# Designing a nanobody against centromere protein M

The target, centromere protein M from Boreoeutheria: MAVLRPQDQLPGLNTATILLVGTEDALLQQLADSMLKEDCASDLKVHLAQSLPLPSNVTRPRIDLIVFVVNLHSKYSLQNVEESLRHVDAAFFLGKVGFLATGAGRDSHCSVHRNTVLRLAQAYRSPLLFCDLEVDSFRVSMAQRLVRMLQVCAGHVPGVSALNLLSLMGSSENPSAEGL

The starting nanobody, numbered sequentially along the chain: QVQLVETGGGLVQAGGSLRLSCAASGRTFSFYTMAWFRQAPGTEREFVALISSGGSTNYADSVKGRFVISRDNDKNMAYLQMNSLKSEDTAIYYCGASLIESYSGPGSKDFISYWGQGTQVTVSS

Folding the sequences together gives this model.
């Protein structure tokens, strides 16, 4: 079983790598593009996967942060994320995993209740963020947040570790993410 | 920032072989996914092959088994060995470097951050 583990390869100087996992290929690509356009000191790379495990012929990549993207209008999206989580090394869940739910702002009935995703994120002790990724300004703002989270997880923020970030996101001072 | 220069294009007879080289300048070459695309007149640039920073490869179905992509991180080089060439392989071949790596299908030209100028490959019958 090809299990992703943090820091399996030594990073290059000042590099940070995020893995986005989800069935919404176009939204994942748009989010990746927005993250790569951010002006920051770190050298960023984005990996995109529809599901885990990664293909068996893939050399296990170094990943600093995994973000699972759930479309609230797709039970398949949720099921895909639930299955993929089984292939992630437990060490990632010490602040190197996040959940991003999209589709909450649409008029139509969501197939997936917000509370279902919240309970999933809580079960994995990981933050949950909400963002309607199809809206450009929301996506750009979320990309900025993800770049900051990634830099922390990669060790590029002095005095802050992924565990420190997770602790801070669990406090009453975490203003923008529901339950984070 | 990386600058890419392709070499090794030319005229070759069907059934022959050719090796394309892509020289990269700039820092952190080993961090990028490297890819080859090609474009025939009147068509869009199409994916040929990619090699991840970790050495994993992916190929378009039309070239699988005939083309081999490789890289030499010490020399900042990527290569495309093209064997059993067909007239359909005639195109301008472009080297690309990507900060996006997708595991869900063939490479997309939209993932490429930096392109070379291209090198012409012509396969004659």
């Amino acid at each position: 079983m090809a299990v992703l583990r943090p820091q399996d390869q030594l990073p290059g100087l000042n590099t940070a790598t995020i893995l986005l996992v989800g069935t919404e290929d176009a939204l994942l690509q748009q989010l990746a593009d927005s993250m790569l356009k951010e002006d920051c000191a770190s050298d960023l790379k984005v990996h995109l996967a529809q599901s885990l495990p990664l293909p068996s012929n893939v050399t296990r990549p170094r990943i600093d942060l995994i973000v699972f993207v759930v479309n609230l209008h797709s039970k398949y999206s949720l099921q895909n994320v639930e299955e993929s989580l089984r292939h992630v090394d437990a060490a990632f869940f010490l602040g190197k995993v996040g959940f991003l739910a999209t589709g909450a702002g649409r008029d139509s009935h969501c197939s997936v209740h917000r509370n279902t995703v919240l309970r999933l994120a809580q079960a994995y002790r990981s933050p949950l963020l909400f963002c309607d990724l199809e809206v450009d300004s929301f996506r750009v703002s979320m990309a900025q947040r993800l770049v900051r989270m990634l830099q922390v997880c990669a060790g590029h923020v002095p005095g802050v570790s992924a565990l420190n970030l997770l602790s801070l996101m669990g406090s009453s001072e975490n203003p923008s993410a529901e339950g984070l | 920032q990386v600058q890419l220069v392709e070499t090794g294009g030319g005229l070759v007879q069907a059934g022959g072989s050719l090796r394309l080289s892509c020289a990269a300048s700039g820092r952190t070459f080993s961090f990028y996914t490297m890819a080859w695309f090609r474009q025939a007149p009147g068509t869009e640039r199409e994916f040929v092959a990619l090699i991840s920073s970790g050495g994993s490869t992916n190929y378009a179905d039309s070239v699988k088994g005939r083309f081999v992509i490789s890289r030499d991180n010490d020399k900042n080089m990527a290569y495309l060995q093209m064997n059993s060439l067909k007239s359909e392989d005639t195109a301008i071949y472009y080297c690309g470097a990507s900060l996006i790596e997708s595991y869900s299908g063939p490479g997309s030209k939209d993932f490429i951050s930096y392109w070379g100028q291209g090198t012409q490959v012509t396969v004659s019958s």

Every structure and effect described here comes from computational prediction, not from measurement.

## Design 1: L99E/S102T

The L99E/S102T variant may well bind less tightly than the reference, our starting nanobody. In CDR3, Glu99 keeps leucine's contact with target Leu36 and its backbone bond to Val46, while Thr102, like serine, only grazes Leu48. Elsewhere, the binder's Thr33 loses its hydrogen bond to target Lys45, and Ser56 its bond to Asn57. A carboxylate may sit poorly beside hydrophobic Leu36, though either substitution could be responsible.

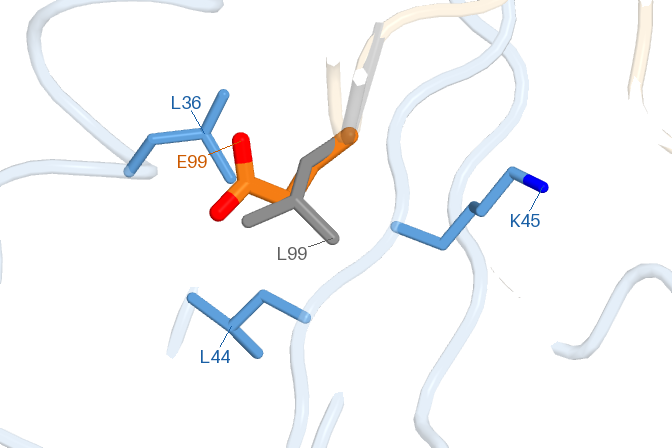
L99E near target Leu36, Leu44 and Lys45, with the old side chain gray, the new one orange and target residues blue. Dashes in these pictures mark polar contacts in a single prediction; the description keeps to bonds found in a majority of the models.

## Design 2: S56V/I100R

Upon S56V/I100R, the complex is predicted to form less readily. Val56 in CDR2 touches target Val58 but has no hydroxyl to preserve serine's bonds to the Asn57 and Thr59 backbone. Arg100 in CDR3 gains a hydrogen bond to target Gln29 and a salt bridge to target Asp33, yet gives up isoleucine's contact with Leu36. The new polar interactions apparently do not repay these losses.

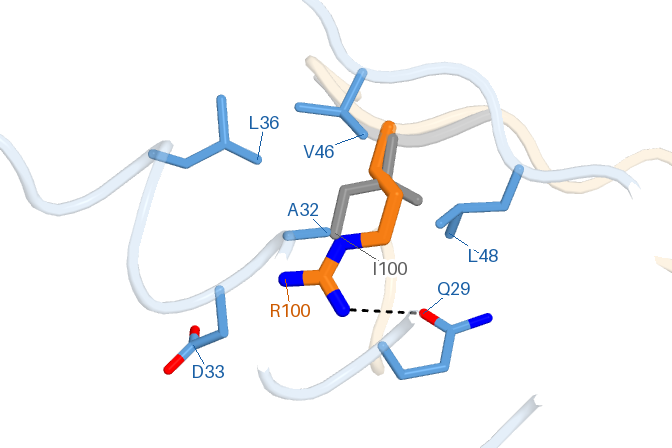
I100R among target Gln29, Ala32, Asp33, Leu36 and Leu48.

## Design 3: T57S/S98R

Relative to the reference, T57S/S98R makes a much poorer predicted binder. The binder's Thr57 and Ser98 only brush target Asn57 and Lys45, and their replacements make no lasting contact. Hydrogen bonds from binder Thr33 to Lys45 and from Gly54 to Thr59 also disappear. The direct contacts explain little, but bulky Arg98 may disturb the base of CDR3.

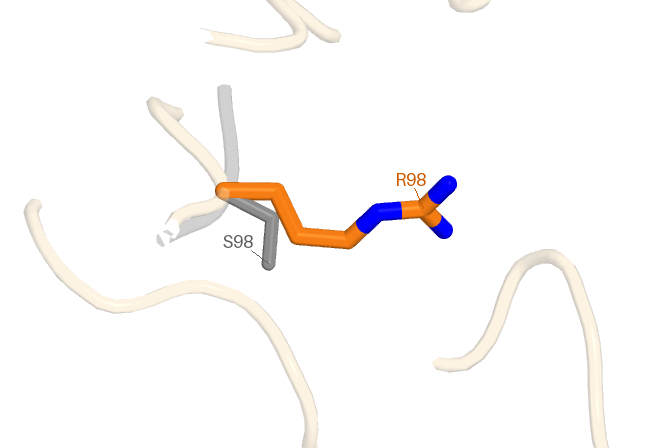
S98R, with no target residue near enough to be drawn.

## Design 4: S98D/Y103M

The S98D/Y103M variant shows far poorer predicted binding and cannot be placed reliably on the target. In the reference, Ser98 is peripheral, whereas Tyr103 in CDR3 hydrogen-bonds to target His47 and lies against Leu54, Pro55 and Val58. Methionine has neither the ring nor the hydroxyl, a plausible cost, although Asp98 may contribute too.

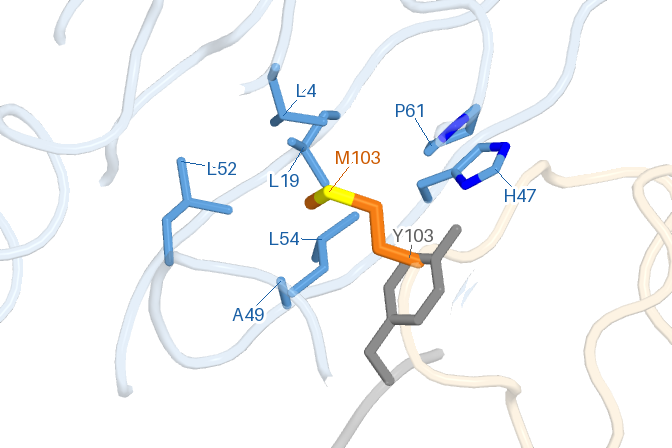
Y103M laid onto the reference pose, near target His47, Ala49, Leu54 and Pro61.

## Design 5: F31H/G54L/S56F/T57W

The predicted verdict on F31H/G54L/S56F/T57W is much weaker binding. His31 in CDR1 retains target Thr15 and the backbone bond to Lys45 but loses phenylalanine's contacts with Asp43 and Leu44. In CDR2, Leu54 reaches target Val58 and Pro61, Phe56 trades serine's hydrogen bonds for contact with Val58, and Trp57 finds no steady partner. Added hydrophobic bulk seems a poor exchange for the lost interactions.

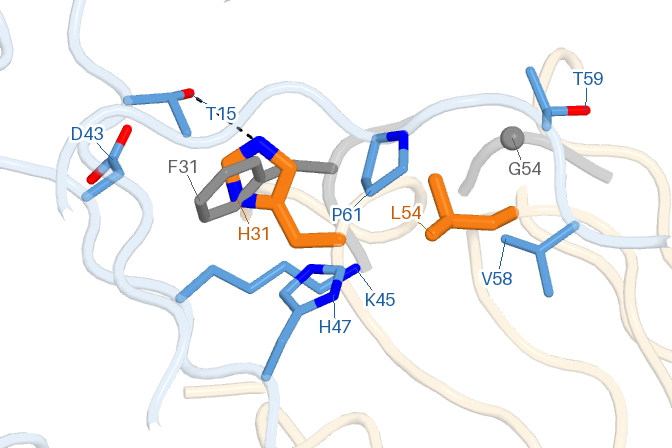
F31H and G54L with target Thr15, Asp43, Lys45, Val58, Thr59 and Pro61.

## Design 6: T33D/S56D/L99R

Consider T33D/S56D/L99R, which is predicted to improve binding. The binder's Asp33 turns threonine's hydrogen bond with target Lys45 into a salt bridge. Asp56 lets go of target Asn57 but rests against Val58 and Thr59, bonding to both the backbone and side chain of Thr59. Arg99 preserves the Leu36 contact and the backbone bond to Val46.

Both aspartates look well matched to their partners, though we cannot divide the credit among the three substitutions. This design becomes the reference.

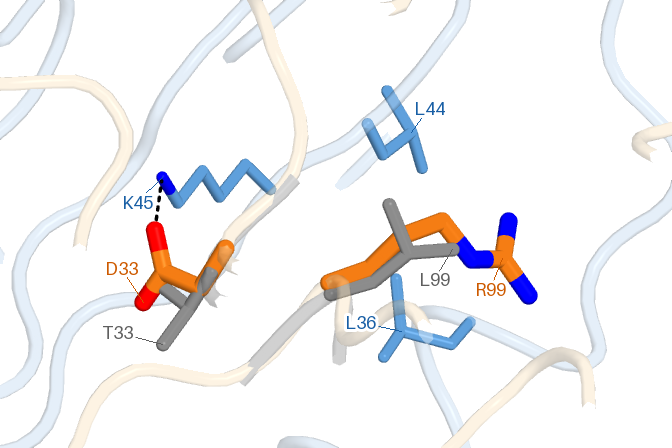
L99R and T33D near target Leu36, Leu44 and Lys45.

## Design 7: F31Y/Y103A/F111L

The F31Y/Y103A/F111L variant may well bind far less tightly than the new reference. Tyr31 loses target Leu44 and Lys45, including the backbone bond. Ala103 keeps its backbone bond to Leu48 but cannot reach His47, Leu54, Pro55 or Val58. Leu111 in CDR3 only skims Gln29, which phenylalanine rested against. All three sites lose contact, and removing the ring at 103 is probably a major cost.

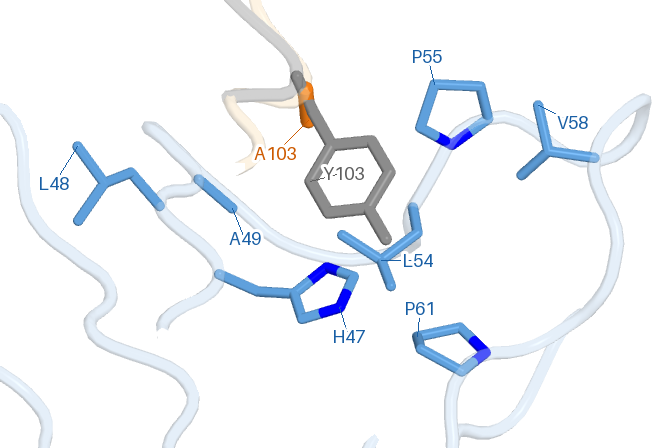
Y103A facing target His47, Leu48, Leu54, Pro55 and Val58.

## Design 8: R27S/D33L/S102K

With R27S/D33L/S102K, the modelled complex forms much less readily. In CDR1, Ser27 gives up arginine's salt bridge to target Asp43, and Leu33 gives up aspartate's bridge to Lys45. Lys102 stays as marginal to Leu48 as serine was. The loss of charge pairing is the likeliest explanation.

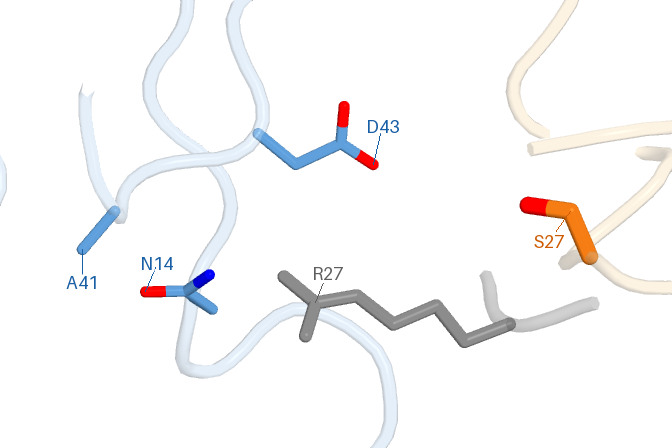
R27S near target Asn14, Ala41 and Asp43.

## Design 9: F31I/D56T

Relative to the reference, F31I/D56T makes a roughly equivalent predicted binder. Ile31 keeps target Thr15, Asp43 and the backbone bond to Lys45, shedding Leu44. Thr56 exchanges aspartate's hold on Val58 and Thr59 for a bond to the Asn57 backbone, and binder Thr28 gains a bond to Asp43. The changes may be neutral or may offset each other, and the reference stays.

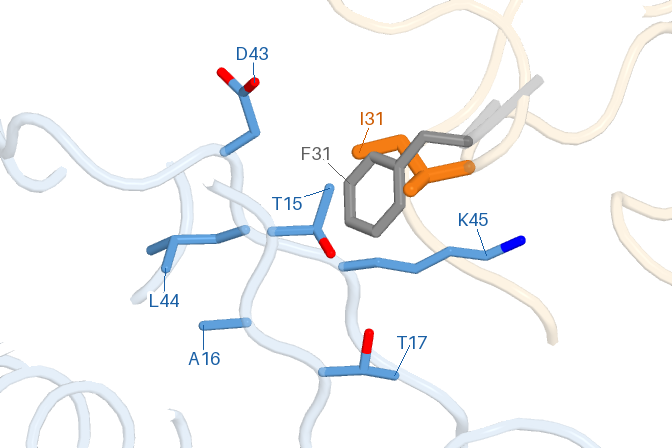
F31I beside target Thr15, Asp43, Leu44 and Lys45.

## Design 10: R27Q/T28K/R99P/Y103F

The R27Q/T28K/R99P/Y103F variant shows far poorer computed binding, with no dependable docking arrangement, so we must reason from the reference. Gln27 lacks the charge that pairs with target Asp43, and Lys28 replaces a fringe residue. Phe103 lacks the hydroxyl for His47. Pro99 has no amide hydrogen and restricts the backbone where it pairs with target Val46. Several of these changes could matter.

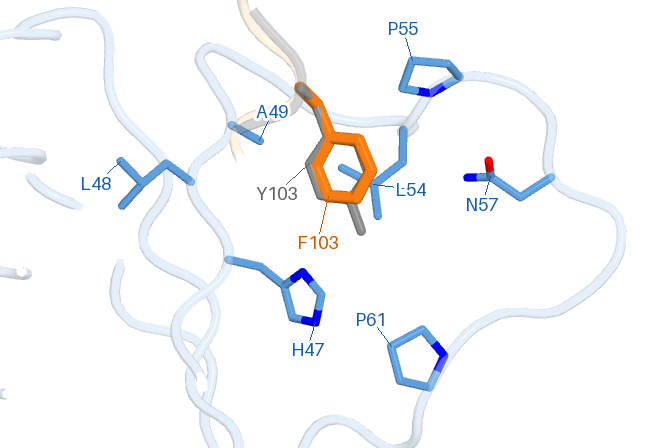
Y103F near target His47, Leu48, Leu54 and Pro55.

## Design 11: F31I/S104D

For F31I/S104D, the predicted verdict is improved binding. Ile31 behaves as in design 9, holding target Thr15, Asp43 and the Lys45 backbone bond. In CDR3, Asp104 keeps serine's contact with target Gln50 and adds a hydrogen bond to its backbone. That bond may supply the gain, but Ile31 could also help now that Asp56 is retained. Both substitutions enter the reference.

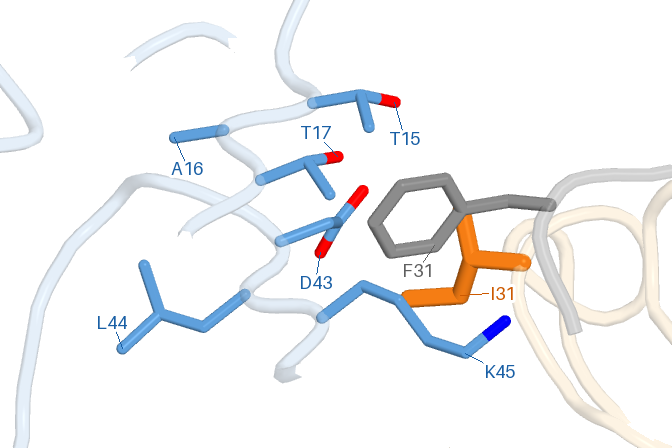
F31I next to target Thr15, Asp43, Leu44 and Lys45.

## Design 12: D56G/S102A/Y103S

Consider D56G/S102A/Y103S, which greatly worsens predicted binding. Gly56 loses aspartate's bonds to target Thr59, and Ala102 remains marginal. Ser103 retains only the backbone bond to Leu48, abandoning His47, Leu54, Pro55 and Val58. A hydroxyl on so short a side chain apparently cannot stand in for tyrosine, and the loss at 56 probably compounds the damage.

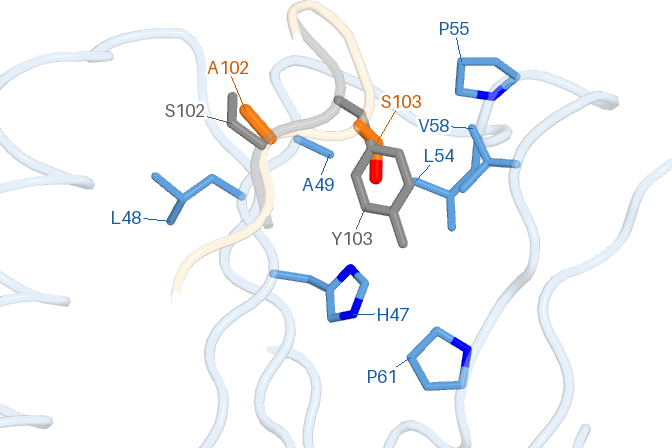
Y103S and S102A near target His47, Leu48, Leu54, Pro55 and Val58.

## Design 13: D33L/D56E/I100W/S102D

The D33L/D56E/I100W/S102D variant may well bind far less tightly than the reference, and its position on the target is uncertain. Leu33 cannot pair with target Lys45, and Glu56 lengthens a side chain already suited to Thr59. Trp100 may crowd isoleucine's site among target Ala32, Leu36 and Leu48, while Asp102 brings a charge near Leu48. These remain untested explanations.

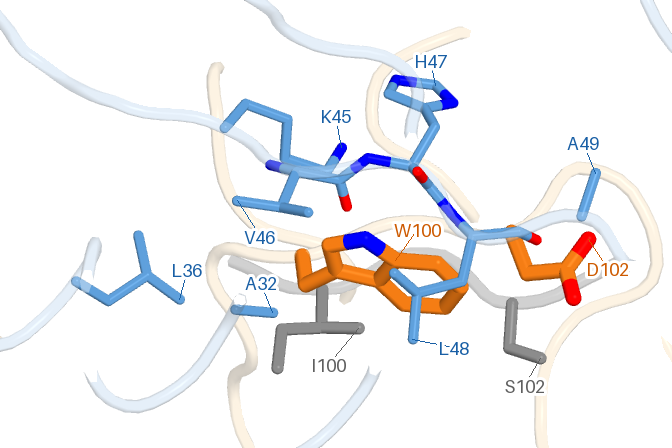
I100W and S102D laid onto the reference pose, near target Ala32, Leu36, Val46 and Leu48.

## Design 14: N58Y/G105N/D110R/F111Y

Upon N58Y/G105N/D110R/F111Y, the complex is expected to form more readily. Tyr58 in CDR2 and Asn105 in CDR3 come lightly against target Val58 and Asp25, where their predecessors had no steady contact. Arg110 lies along target Gln29 and hydrogen-bonds to it, whereas aspartate only brushed it. Tyr111 preserves phenylalanine's contacts with Gln29 and Leu48, and binder Arg99 gains a bond to the Leu44 backbone.

Arginine's reach at 110 is the most visible gain, though no variant isolates it. All four substitutions are carried forward.

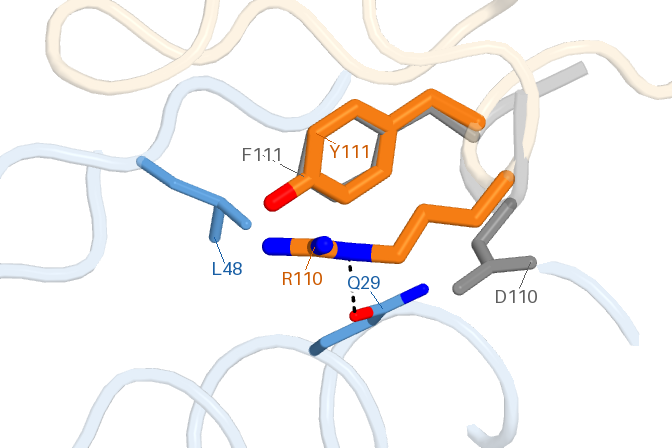
F111Y and D110R beside target Gln29 and Leu48.

## Design 15: R99S/Y103F

Relative to the reference, R99S/Y103F makes a poorer predicted binder. Ser99 still touches target Leu36 and pairs with Val46 but loses arginine's bonds to the Leu36 and Leu44 backbone. Phe103 keeps most of the ring contacts, swapping Pro55 for Pro61, but loses the hydrogen bond to His47. The salt bridge from binder Glu101 to Lys45 also goes. The retained ring may explain why the drop is milder than in the other designs altering 103.

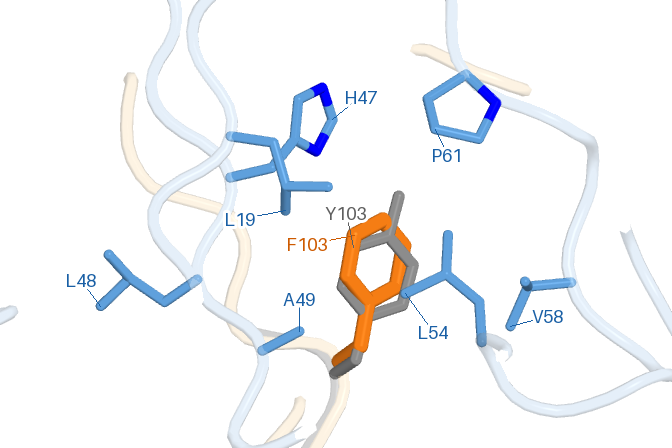
Y103F among target His47, Leu48, Leu54, Val58 and Pro61.

## Design 16: Y58L/D104I

The Y58L/D104I variant shows essentially unchanged predicted binding. Leu58 loses tyrosine's faint contact with target Val58. Ile104 gives up the hydrogen bond to Gln50 but spreads across target Asp25, Leu48, Ala49 and Gln50, while binder Arg99 loses its bond to Leu44. Broader packing plausibly balances the lost bonds, and the reference stays.

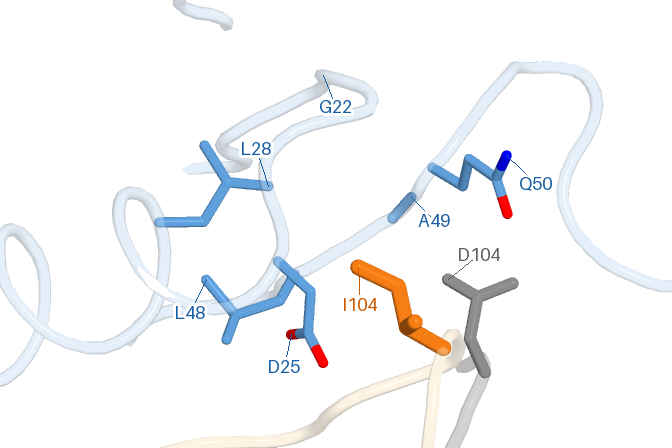
D104I near target Asp25, Leu48, Ala49 and Gln50.

## What this target asks of a binder

The best design is design 14, which carries F31I/T33D/S56D/N58Y/L99R/S104D/G105N/D110R/F111Y. It has a confidently modelled interface and is predicted to bind far better than the starting nanobody.

Its sequence: QVQLVETGGGLVQAGGSLRLSCAASGRTFSIYDMAWFRQAPGTEREFVALISSGGDTYYADSVKGRFVISRDNDKNMAYLQMNSLKSEDTAIYYCGASRIESYDNPGSKRYISYWGQGTQVTVSS

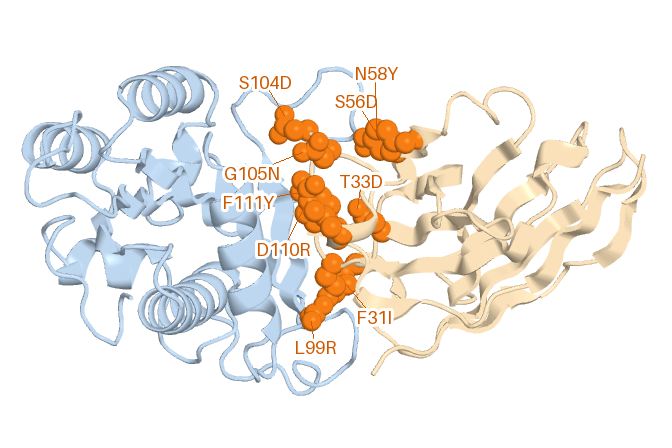
The whole final complex, with the target pale blue, the binder pale orange and side chains that differ from the start as orange spheres.

The predictions favor a CDR3 whose backbone, at positions 99, 101 and 103, pairs with the target strand at Val46 and Leu48. On that frame they favor Arg99 reaching the backbone of target Leu36 and Leu44, hydrophobic Ile100 against Ala32, Leu36 and Leu48, and Tyr103 bonding to His47 with its ring against Leu54, Pro55 and Val58. Every design replacing Tyr103 fares worse, although each also changes something else.

Around this core, the favored binder meets target Lys45 with acidic Asp33 and Glu101 and with the hydroxyl of Ser53. It offers Asp56 to target Thr59, and Arg110 and an aromatic residue at 111 to Gln29. Binder position 31 appears to accept isoleucine or phenylalanine, and 104 either aspartate or isoleucine.

The predictions argue against small residues at binder position 103, leucine at 33, charged residues at 98, proline at 99, and arginine or tryptophan at 100. They also disfavor stripping hydrogen-bonding ability from 56, or charge from Arg27, which can pair with target Asp43. Because all these substitutions come in combinations, each individual preference remains an inference.